# Interface mutations in a minibinder designed against GrdX

The target was GrdX, a protein from Bacillota; the sequence used may represent a single domain of it. The site comprised a largely nonpolar loop and neighbouring helices bearing both hydrophobic and charged side chains.

Target sequence: MIITNNPAVTAAYEQMKNVRYVEGSYRDVLVEVRNLVHIGHELVTHPLMGSLKPNETPYRSVVVSDEPVQGCHTEAILIIEESIAVFDRFARTARPDRGAHASEIAKRDFREIDLSLLKSALDA

Starting minibinder, 73 residues: SDARVLMRILARLFSRLAQEARSRGISARKYLKAQLEFAKFLIRLSEEFDGESYEDFVRKGKAKMRELLEEAQ

Co-folded model of the target and the binder:
């Protein structure tokens, strides 16, 4: 299951994969992933995979298991909570919402980069 | 901008990690662990990056990638 706020990812994968579109920010994607991990979904990709400074782009795509799985989810919970904490640290100490204020040309580039990162993760 | 340049570099590094993990027959569990550690390393490296040498960033990224792949085998 692909959790994304990137419309380029929805366009590329909605016919082939379970895609959950999040109408919101990069952080809203991380919160949706946290909610899914807390009900038992496993992480397939790191929530910050390919992020340089998480607040530099408005777009994020994360892959989780399609269904909740049995077992201990302590590691996945720690990873998603740390990922949100890292994002929030950059938002406080760098230019907050920098990705949200990017030009339309830059936003297009960020959509293409996010899609490329997702493709590389799914090909493995 | 420099953010987009670095993010394109990251996309190539993660694509290479996926290719190497596949060619080495690394299990999905070990690949996910290597991917998580690589992401943490690159975030920390980017905090120190001042925009002066993209080549040095790539070199350090590739060195860490080799280390993680060897540990996963």
């Amino acid at each position: 299951m692909i959790i994304t706020n990137n419309p380029a990812v929805t366009a590329a994968y909605e016919q082939m994969k379970n895609v959950r579109y999040v109408e919101g920010s990069y952080r809203d994607v991380l919160v949706e992933v946290r909610n899914l991990v807390h009900i038992g979904h496993e992480l397939v990709t790191h929530p910050l995979m390919g992020s340089l400074k998480p607040n530099e782009t408005p777009y994020r795509s994360v892959v989780v298991s399609d269904e909740p799985v049995q077992g201990c989810h302590t590691e996945a919970i720690l990873i998603i909570e740390e990922s949100i904490a890292v994002f929030d640290r950059f938002a406080r100490t760098a230019r907050p919402d920098r990705g949200a204020h990017a030009s339309e040309i830059a936003k297009r580039d960020f959509r293409e980069i996010d899609l490329s990162l997702l493709k590389s993760a799914l090909d493995a | 901008s420099d953010a987009r340049v670095l993010m394109r570099i990251l996309a190539r590094l993660f694509s290479r990690l996926a290719q190497e993990a596949r060619s080495r027959g690394i299990s999905a569990r070990k690949y996910l662990k290597a991917q998580l550690e690589f992401a943490k390393f690159l975030i920390r490296l980017s905090e120190e990056f001042d925009g002066e040498s993209y080549e040095d960033f790539v070199r350090k990224g590739k060195a860490k990638m080799r280390e993680l792949l060897e540990e996963a085998q």

All structures and all effects on binding were computed with a model, and none was measured.

In the starting complex, binder helix 1 lay along the target helix carrying Asp109, Ile113 and Leu117 and also reached the target loop. Binder helix 2 followed that loop from Val44 to Leu52. Each step mutated the template, meaning the best design so far.

## Step 1: Arg22Lys

Arg22Lys left predicted binding essentially unchanged, and the starting design remained the template. Arg22, on binder helix 1, had formed a hydrogen bond with the backbone of target Asp123. The shorter lysine kept the positive charge but made no persistent contact, which suggested that this bond contributed little.

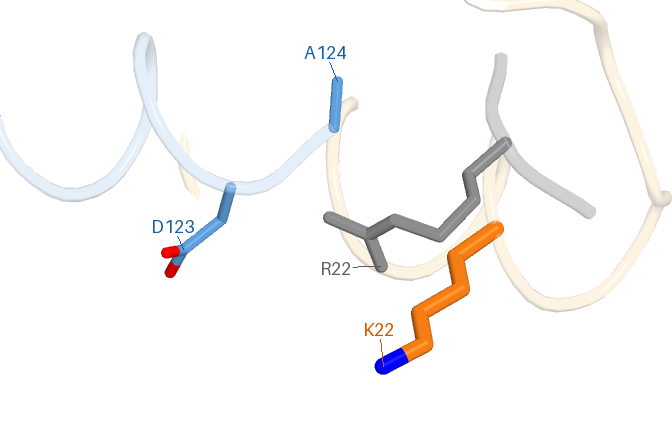
Arg22Lys near target Asp123 and Ala124, with the old side chain in gray, the new one in orange and target residues in blue. Each close-up shows one of several predicted models, with close polar atoms joined by dashes; some don't hold up in repeat predictions, and the text doesn't count them.

## Step 2: Arg4Glu/Ala11Arg/Arg22Gln/Leu32Ile

The combination Arg4Glu/Ala11Arg/Arg22Gln/Leu32Ile was predicted to destabilize the complex and was dropped. The variant could not be placed reliably on the target. In the template, binder Arg4 formed a salt bridge with target Asp109, while binder Ala11, Arg22 and Leu32 met target Leu117, Asp123 and Val44, respectively. Charge reversal beside the aspartate and crowding at position 11 were plausible causes, but this step did not separate them.

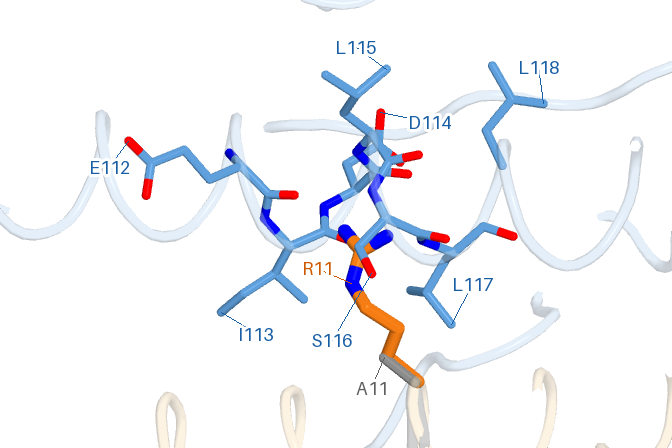
Ala11Arg beside target Ile113, Ser116 and Leu117, with the variant superimposed on the template's pose.

## Step 3: Leu36Met

Leu36Met was predicted to boost binding, and the variant became the template. On binder helix 2, leucine had touched only target His46. Methionine retained that contact and also reached target Leu43 and Ile79. Its longer, unbranched side chain probably gave access to a hydrophobic patch beyond the reach of leucine.

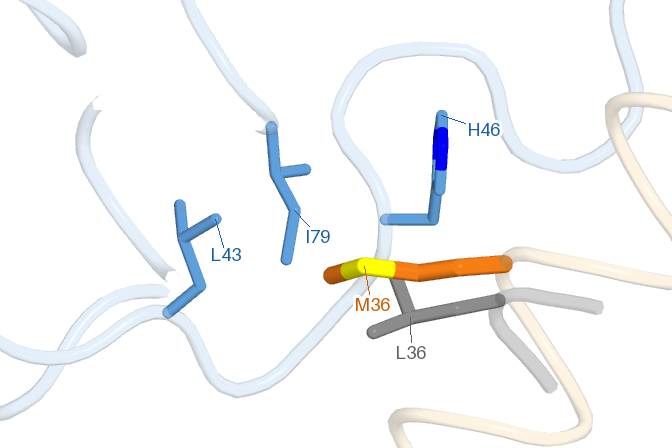
Leu36Met with target Leu43, His46 and Ile79.

## Step 4: Ile43Leu

A more stable complex was predicted for Ile43Leu, which was carried forward. This helix 2 residue still rested against target Leu48 and now met target Pro54 too. Nearby, binder Ala39 gained contact with target Met49, while binder Gln35 lost a hydrogen bond to the backbone of target His46. Since leucine and isoleucine are isomers, the benefit likely came from a better match in shape.

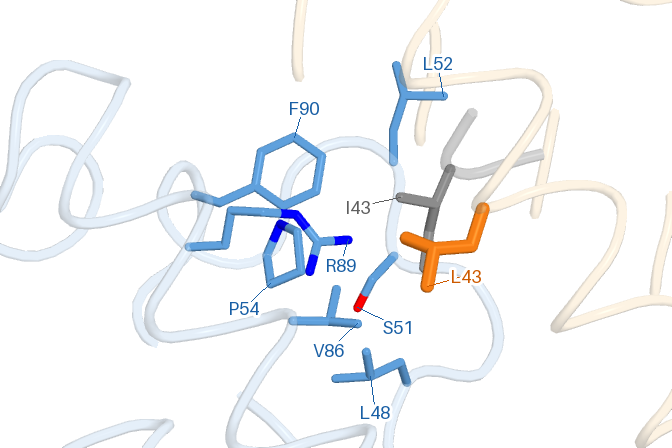
Ile43Leu among target Leu48, Pro54, Val86 and Phe90.

## Step 5: Ala39Leu

Ala39Leu was predicted to diminish binding and was not retained. Alanine on helix 2 had sat against target His46 and Met49, whereas leucine contacted target Leu48 instead. Binder Leu32 and Gln35 gained contacts, but binder Arg4, Arg22 and Met36 lost theirs with target Ile113, Asp123 and Leu43, respectively. Such scattered changes suggested that the binder had shifted to make room for the larger side chain.

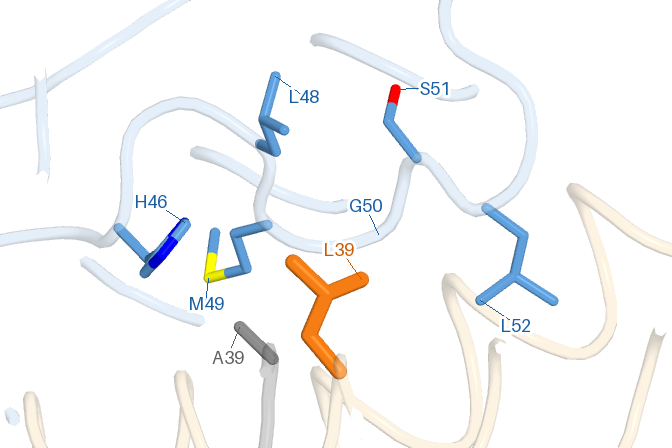
Ala39Leu facing target His46, Leu48 and Met49.

## Step 6: Tyr31Glu

With Tyr31Glu, the complex was predicted to be strongly destabilized, so the template stayed as it was. Tyr31, on binder helix 2, had lain against target Ala124 and hydrogen-bonded to the backbone of target Ser120. No reliable binding geometry emerged for the variant. Glutamate lacks both the ring and the hydroxyl donor, and its charge may have been unwelcome near backbone carbonyls and target Asp123.

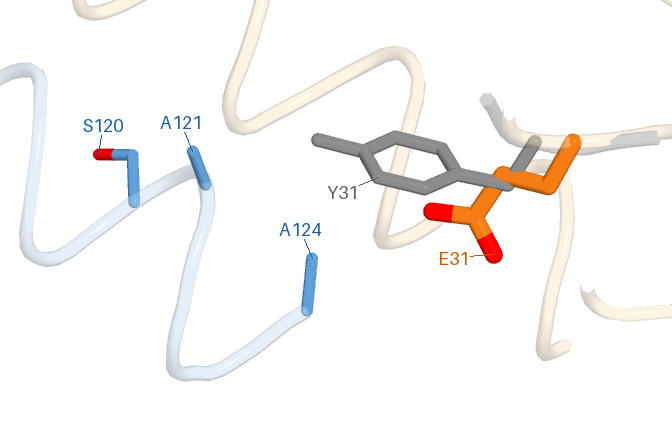
Tyr31Glu with target Ser120, Ala121 and Ala124.

## Step 7: Ala11Arg

On its own, Ala11Arg was predicted to diminish binding sharply and was discarded. Alanine on helix 1 had nestled against target Leu117, and with arginine the binder's placement became uncertain. A methyl group lets helices approach closely, so the likeliest explanation was that a long, charged side chain did not fit this hydrophobic junction. The same mutation may have contributed to the loss in step 2.

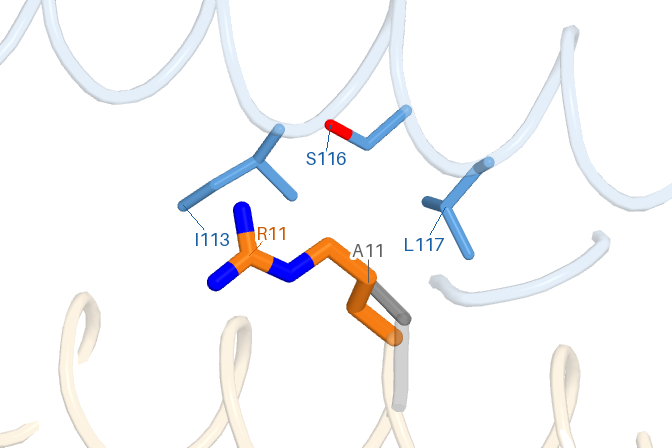
Ala11Arg opposite target Ile113, Ser116 and Leu117.

## Step 8: Leu10Arg/Leu32Glu/Ala39Pro/Phe49Ile

Together, Leu10Arg/Leu32Glu/Ala39Pro/Phe49Ile were predicted to destabilize the complex severely, and none was kept. Binder Leu10 had covered target Gly50 and Leu52, binder Leu32 had touched target Val44, and binder Ala39 had met target His46 and Met49. Phe49, in a binder loop, had no lasting target contact. The variant's contacts could not be assigned with confidence. A buried charge at position 10 or a proline disrupting helix 2 could each have been responsible.

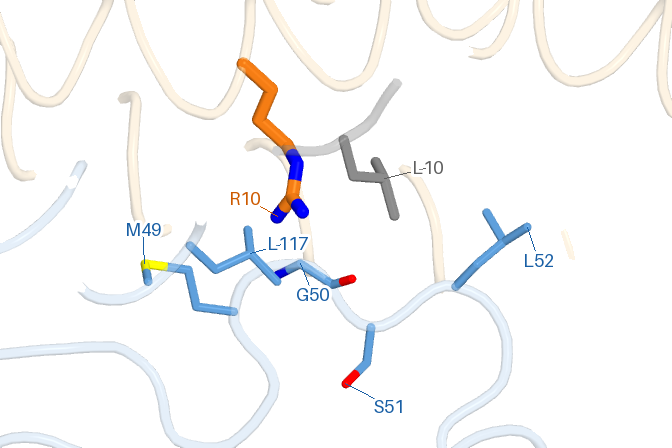
Leu10Arg near target Gly50 and Leu52, with the variant overlaid on the template's pose.

## Step 9: Arg4Tyr

Diminished binding was predicted for Arg4Tyr, and the template kept its arginine. On helix 1, Arg4 had stretched across target Ala106, Asp109, Phe110 and Ile113, pairing its charge with the aspartate. Tyrosine touched only Asp109 and Ile113 and could not form the salt bridge. Binder Arg8 also lost its bridge to target Asp109, pointing to charge pairing as a probable source of stability here.

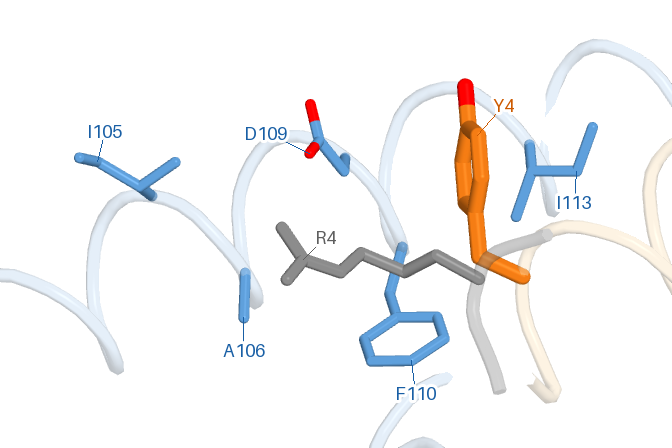
Arg4Tyr with target Ala106, Asp109, Phe110 and Ile113.

## Step 10: Ala3Val

Ala3Val was predicted to be neutral for binding and was not adopted. Near the start of helix 1, alanine and valine both contacted target Glu56. The additional nonpolar bulk found no new partner, consistent with a position that had room to spare.

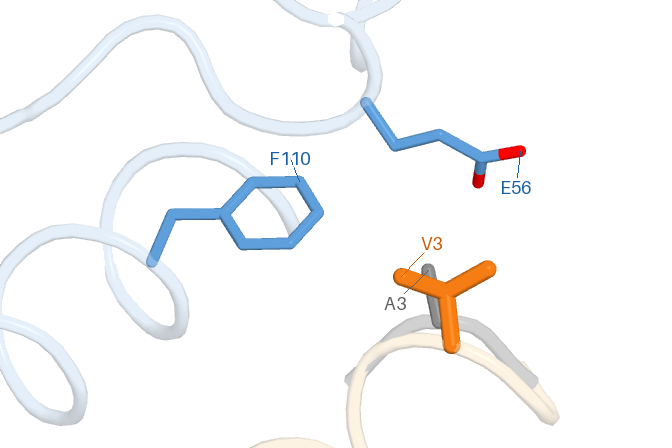
Ala3Val beside target Glu56 and Phe110.

## Step 11: Arg8His/Leu10Phe/Arg22Leu/Leu43Met

The set Arg8His/Leu10Phe/Arg22Leu/Leu43Met was predicted to diminish binding greatly and was rejected. No dependable model of the complex was obtained. In the template, binder Arg8 engaged target Asp109 and Ile113, and binder Leu10 covered target Gly50 and Leu52. Binder Arg22 bonded to target Asp123, while binder Leu43 met target Leu48 and Pro54. Loss of the Arg8 charge or a rigid ring against the target loop might have mattered, but no single cause was isolated.

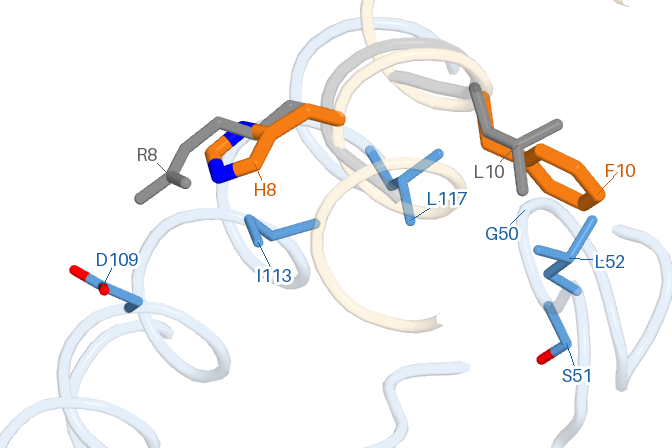
Leu10Phe and Arg8His near target Gly50, Leu52, Asp109 and Ile113, with the variant superimposed on the template's pose.

## Step 12: Met36Gln

Met36Gln was predicted to destabilize the complex, so methionine stayed. In the template it contacted target Leu43, Thr45 and His46, of which glutamine kept only His46. The hydrogen bond from binder Arg22 to target Asp123 also disappeared. Glutamine is similar in length but polar; taken with step 3, this suggested that position 36 needed both reach and hydrophobicity.

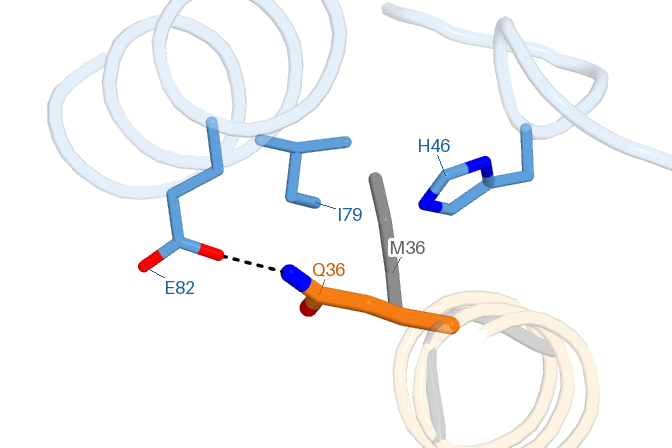
Met36Gln with target His46, Ile79 and Glu82, with the earlier binder overlaid on the new pose.

## Step 13: Leu32Asn

For Leu32Asn, the prediction was a boost in binding, and the mutation entered the template. Leucine on helix 2 had leaned on target Val44, which asparagine only grazed. Binder Lys40 gained contact with target His46, and binder Glu47 lost contact with target Phe90. These changes did not clearly explain the gain, although hydrophobic packing at position 32 appeared dispensable.

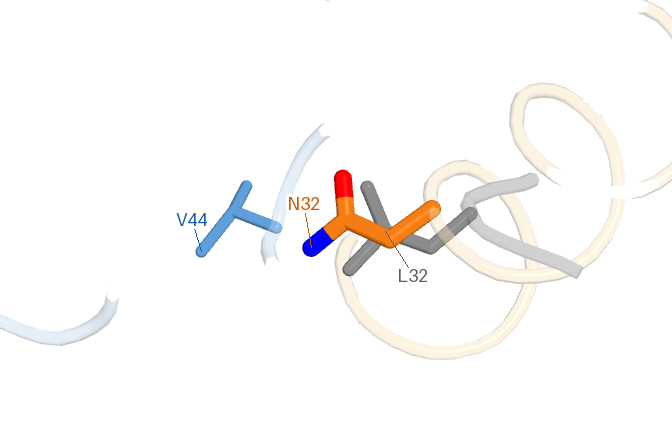
Leu32Asn next to target Val44.

## Step 14: Ala3Tyr

Ala3Tyr made no appreciable difference to the predicted stability of the complex, and alanine was retained. Alanine had touched only target Glu56. Tyrosine lay against target Lys53, Glu56 and Phe110 and hydrogen-bonded to the backbone of target Leu52 and Lys53. The richer contacts brought no net advantage, perhaps because burying polar groups carried an offsetting cost.

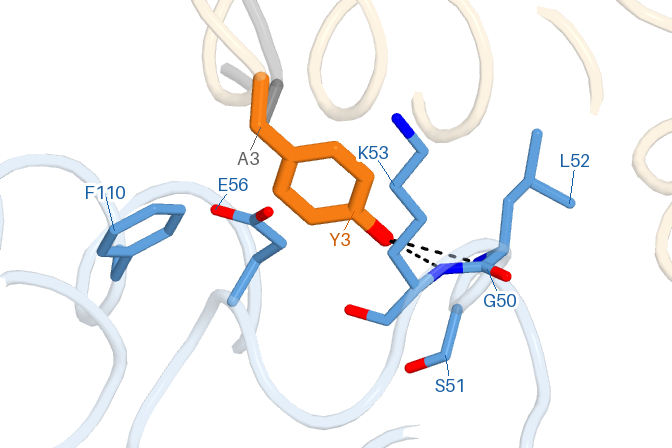
Ala3Tyr among target Leu52, Lys53, Glu56 and Phe110.

## Step 15: Arg8Leu

Arg8Leu was predicted to destabilize the complex drastically and was set aside. Leucine preserved the contact from helix 1 to target Ile113 but gave up the salt bridge to target Asp109. Binder Arg4 also lost contact with target Ile113, while binder Glu47 regained target Phe90. As in step 9, nonpolar contact seemed unable to replace a positive charge beside the aspartate.

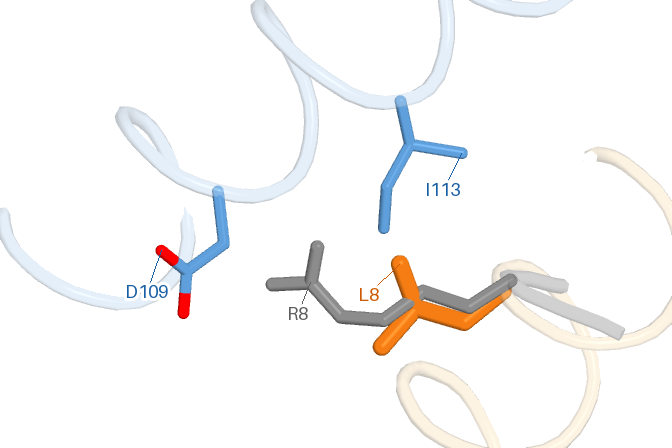
Arg8Leu with target Asp109 and Ile113.

## Step 16: Ala39Ser

Ala39Ser was predicted to boost binding strongly and was carried forward. Serine stayed against target His46, although the contact with target Met49 was absent from this model. Binder Gln35 gained hydrogen bonds to the backbone of target Val44 and His46, and binder Glu47 again met target Phe90. Serine showed no hydrogen bond of its own to the target, so its effect may have been indirect: a small polar residue, unlike the leucine of step 5, perhaps helped helix 2 settle against the loop.

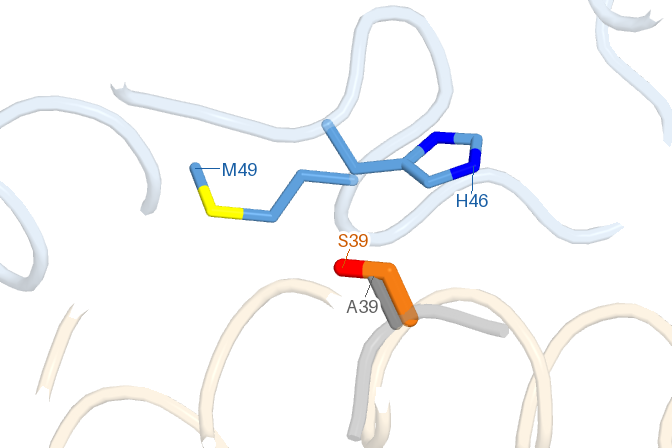
Ala39Ser facing target His46 and Met49.

## Step 17: Leu10Met/Ala28Arg/Lys33Arg/Gln35Asn

The combination Leu10Met/Ala28Arg/Lys33Arg/Gln35Asn was predicted to stabilize the complex and became the template. On binder helix 1, Met10 kept the contacts with target Gly50 and Leu52 and added Ser51. On helix 2, Ala28 had made no consistent contact, whereas Arg28 lay against target Ala124 and hydrogen-bonded to the backbone of target Ala121, Leu122 and Ala124. Arginine is well suited to the carbonyls exposed at the end of a helix.

Binder position 33 made no sustained contact before or after. Binder Asn35 lost the backbone hydrogen bonds of glutamine and only brushed target Thr45 and Met49, while binder Phe14 lost contact with target Gly50. The gains apparently outweighed these losses, but no individual mutation could be credited.

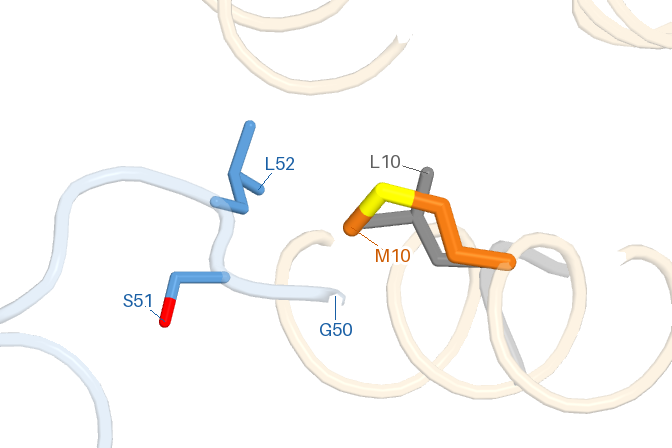
Leu10Met with target Gly50, Ser51 and Leu52.

## The resulting design

The design from step 17 was the best overall and was predicted to bind far more strongly than the start. It carried Leu10Met/Ala28Arg/Leu32Asn/Lys33Arg/Gln35Asn/Leu36Met/Ala39Ser/Ile43Leu. Its interface was modelled with confidence and included salt bridges from binder Lys40 and Glu47 to target Glu75 and Arg89, respectively.

Final sequence: SDARVLMRIMARLFSRLAQEARSRGISRRKYNRANMEFSKFLLRLSEEFDGESYEDFVRKGKAKMRELLEEAQ

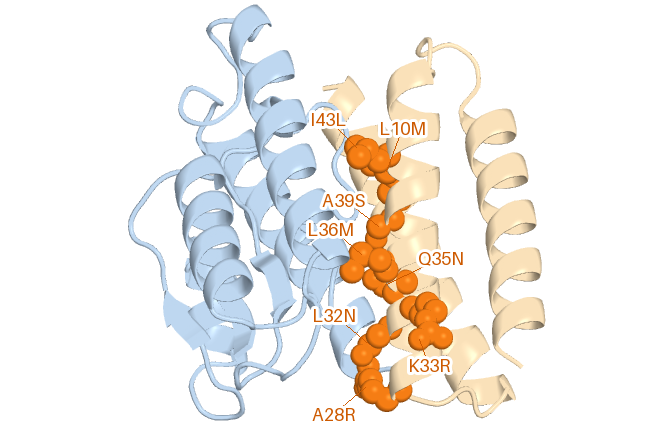
The whole final complex, with GrdX in pale blue, the binder in pale orange and side chains that differ from the start as orange spheres.

## What GrdX wants from a binder

On binder helix 1, the predictions favored arginines at positions 4 and 8 to pair with target Asp109, and a small alanine at 11 against target Leu117. On helix 2, they favored tyrosine at 31 beside target Ser120, a long nonpolar methionine at 36, a small polar serine at 39 against target His46, and leucine at 43 against target Leu48. Asparagine was preferred to leucine at 32. Methionine at 10 and arginine at 28 made additional contacts but were supported only as part of a group. Single mutations at binder positions 3 and 22 made little difference.

The predictions argued against removing the positive charges near target Asp109, adding bulky side chains at binder positions 11 or 39, placing an acid at 31, or making position 36 polar.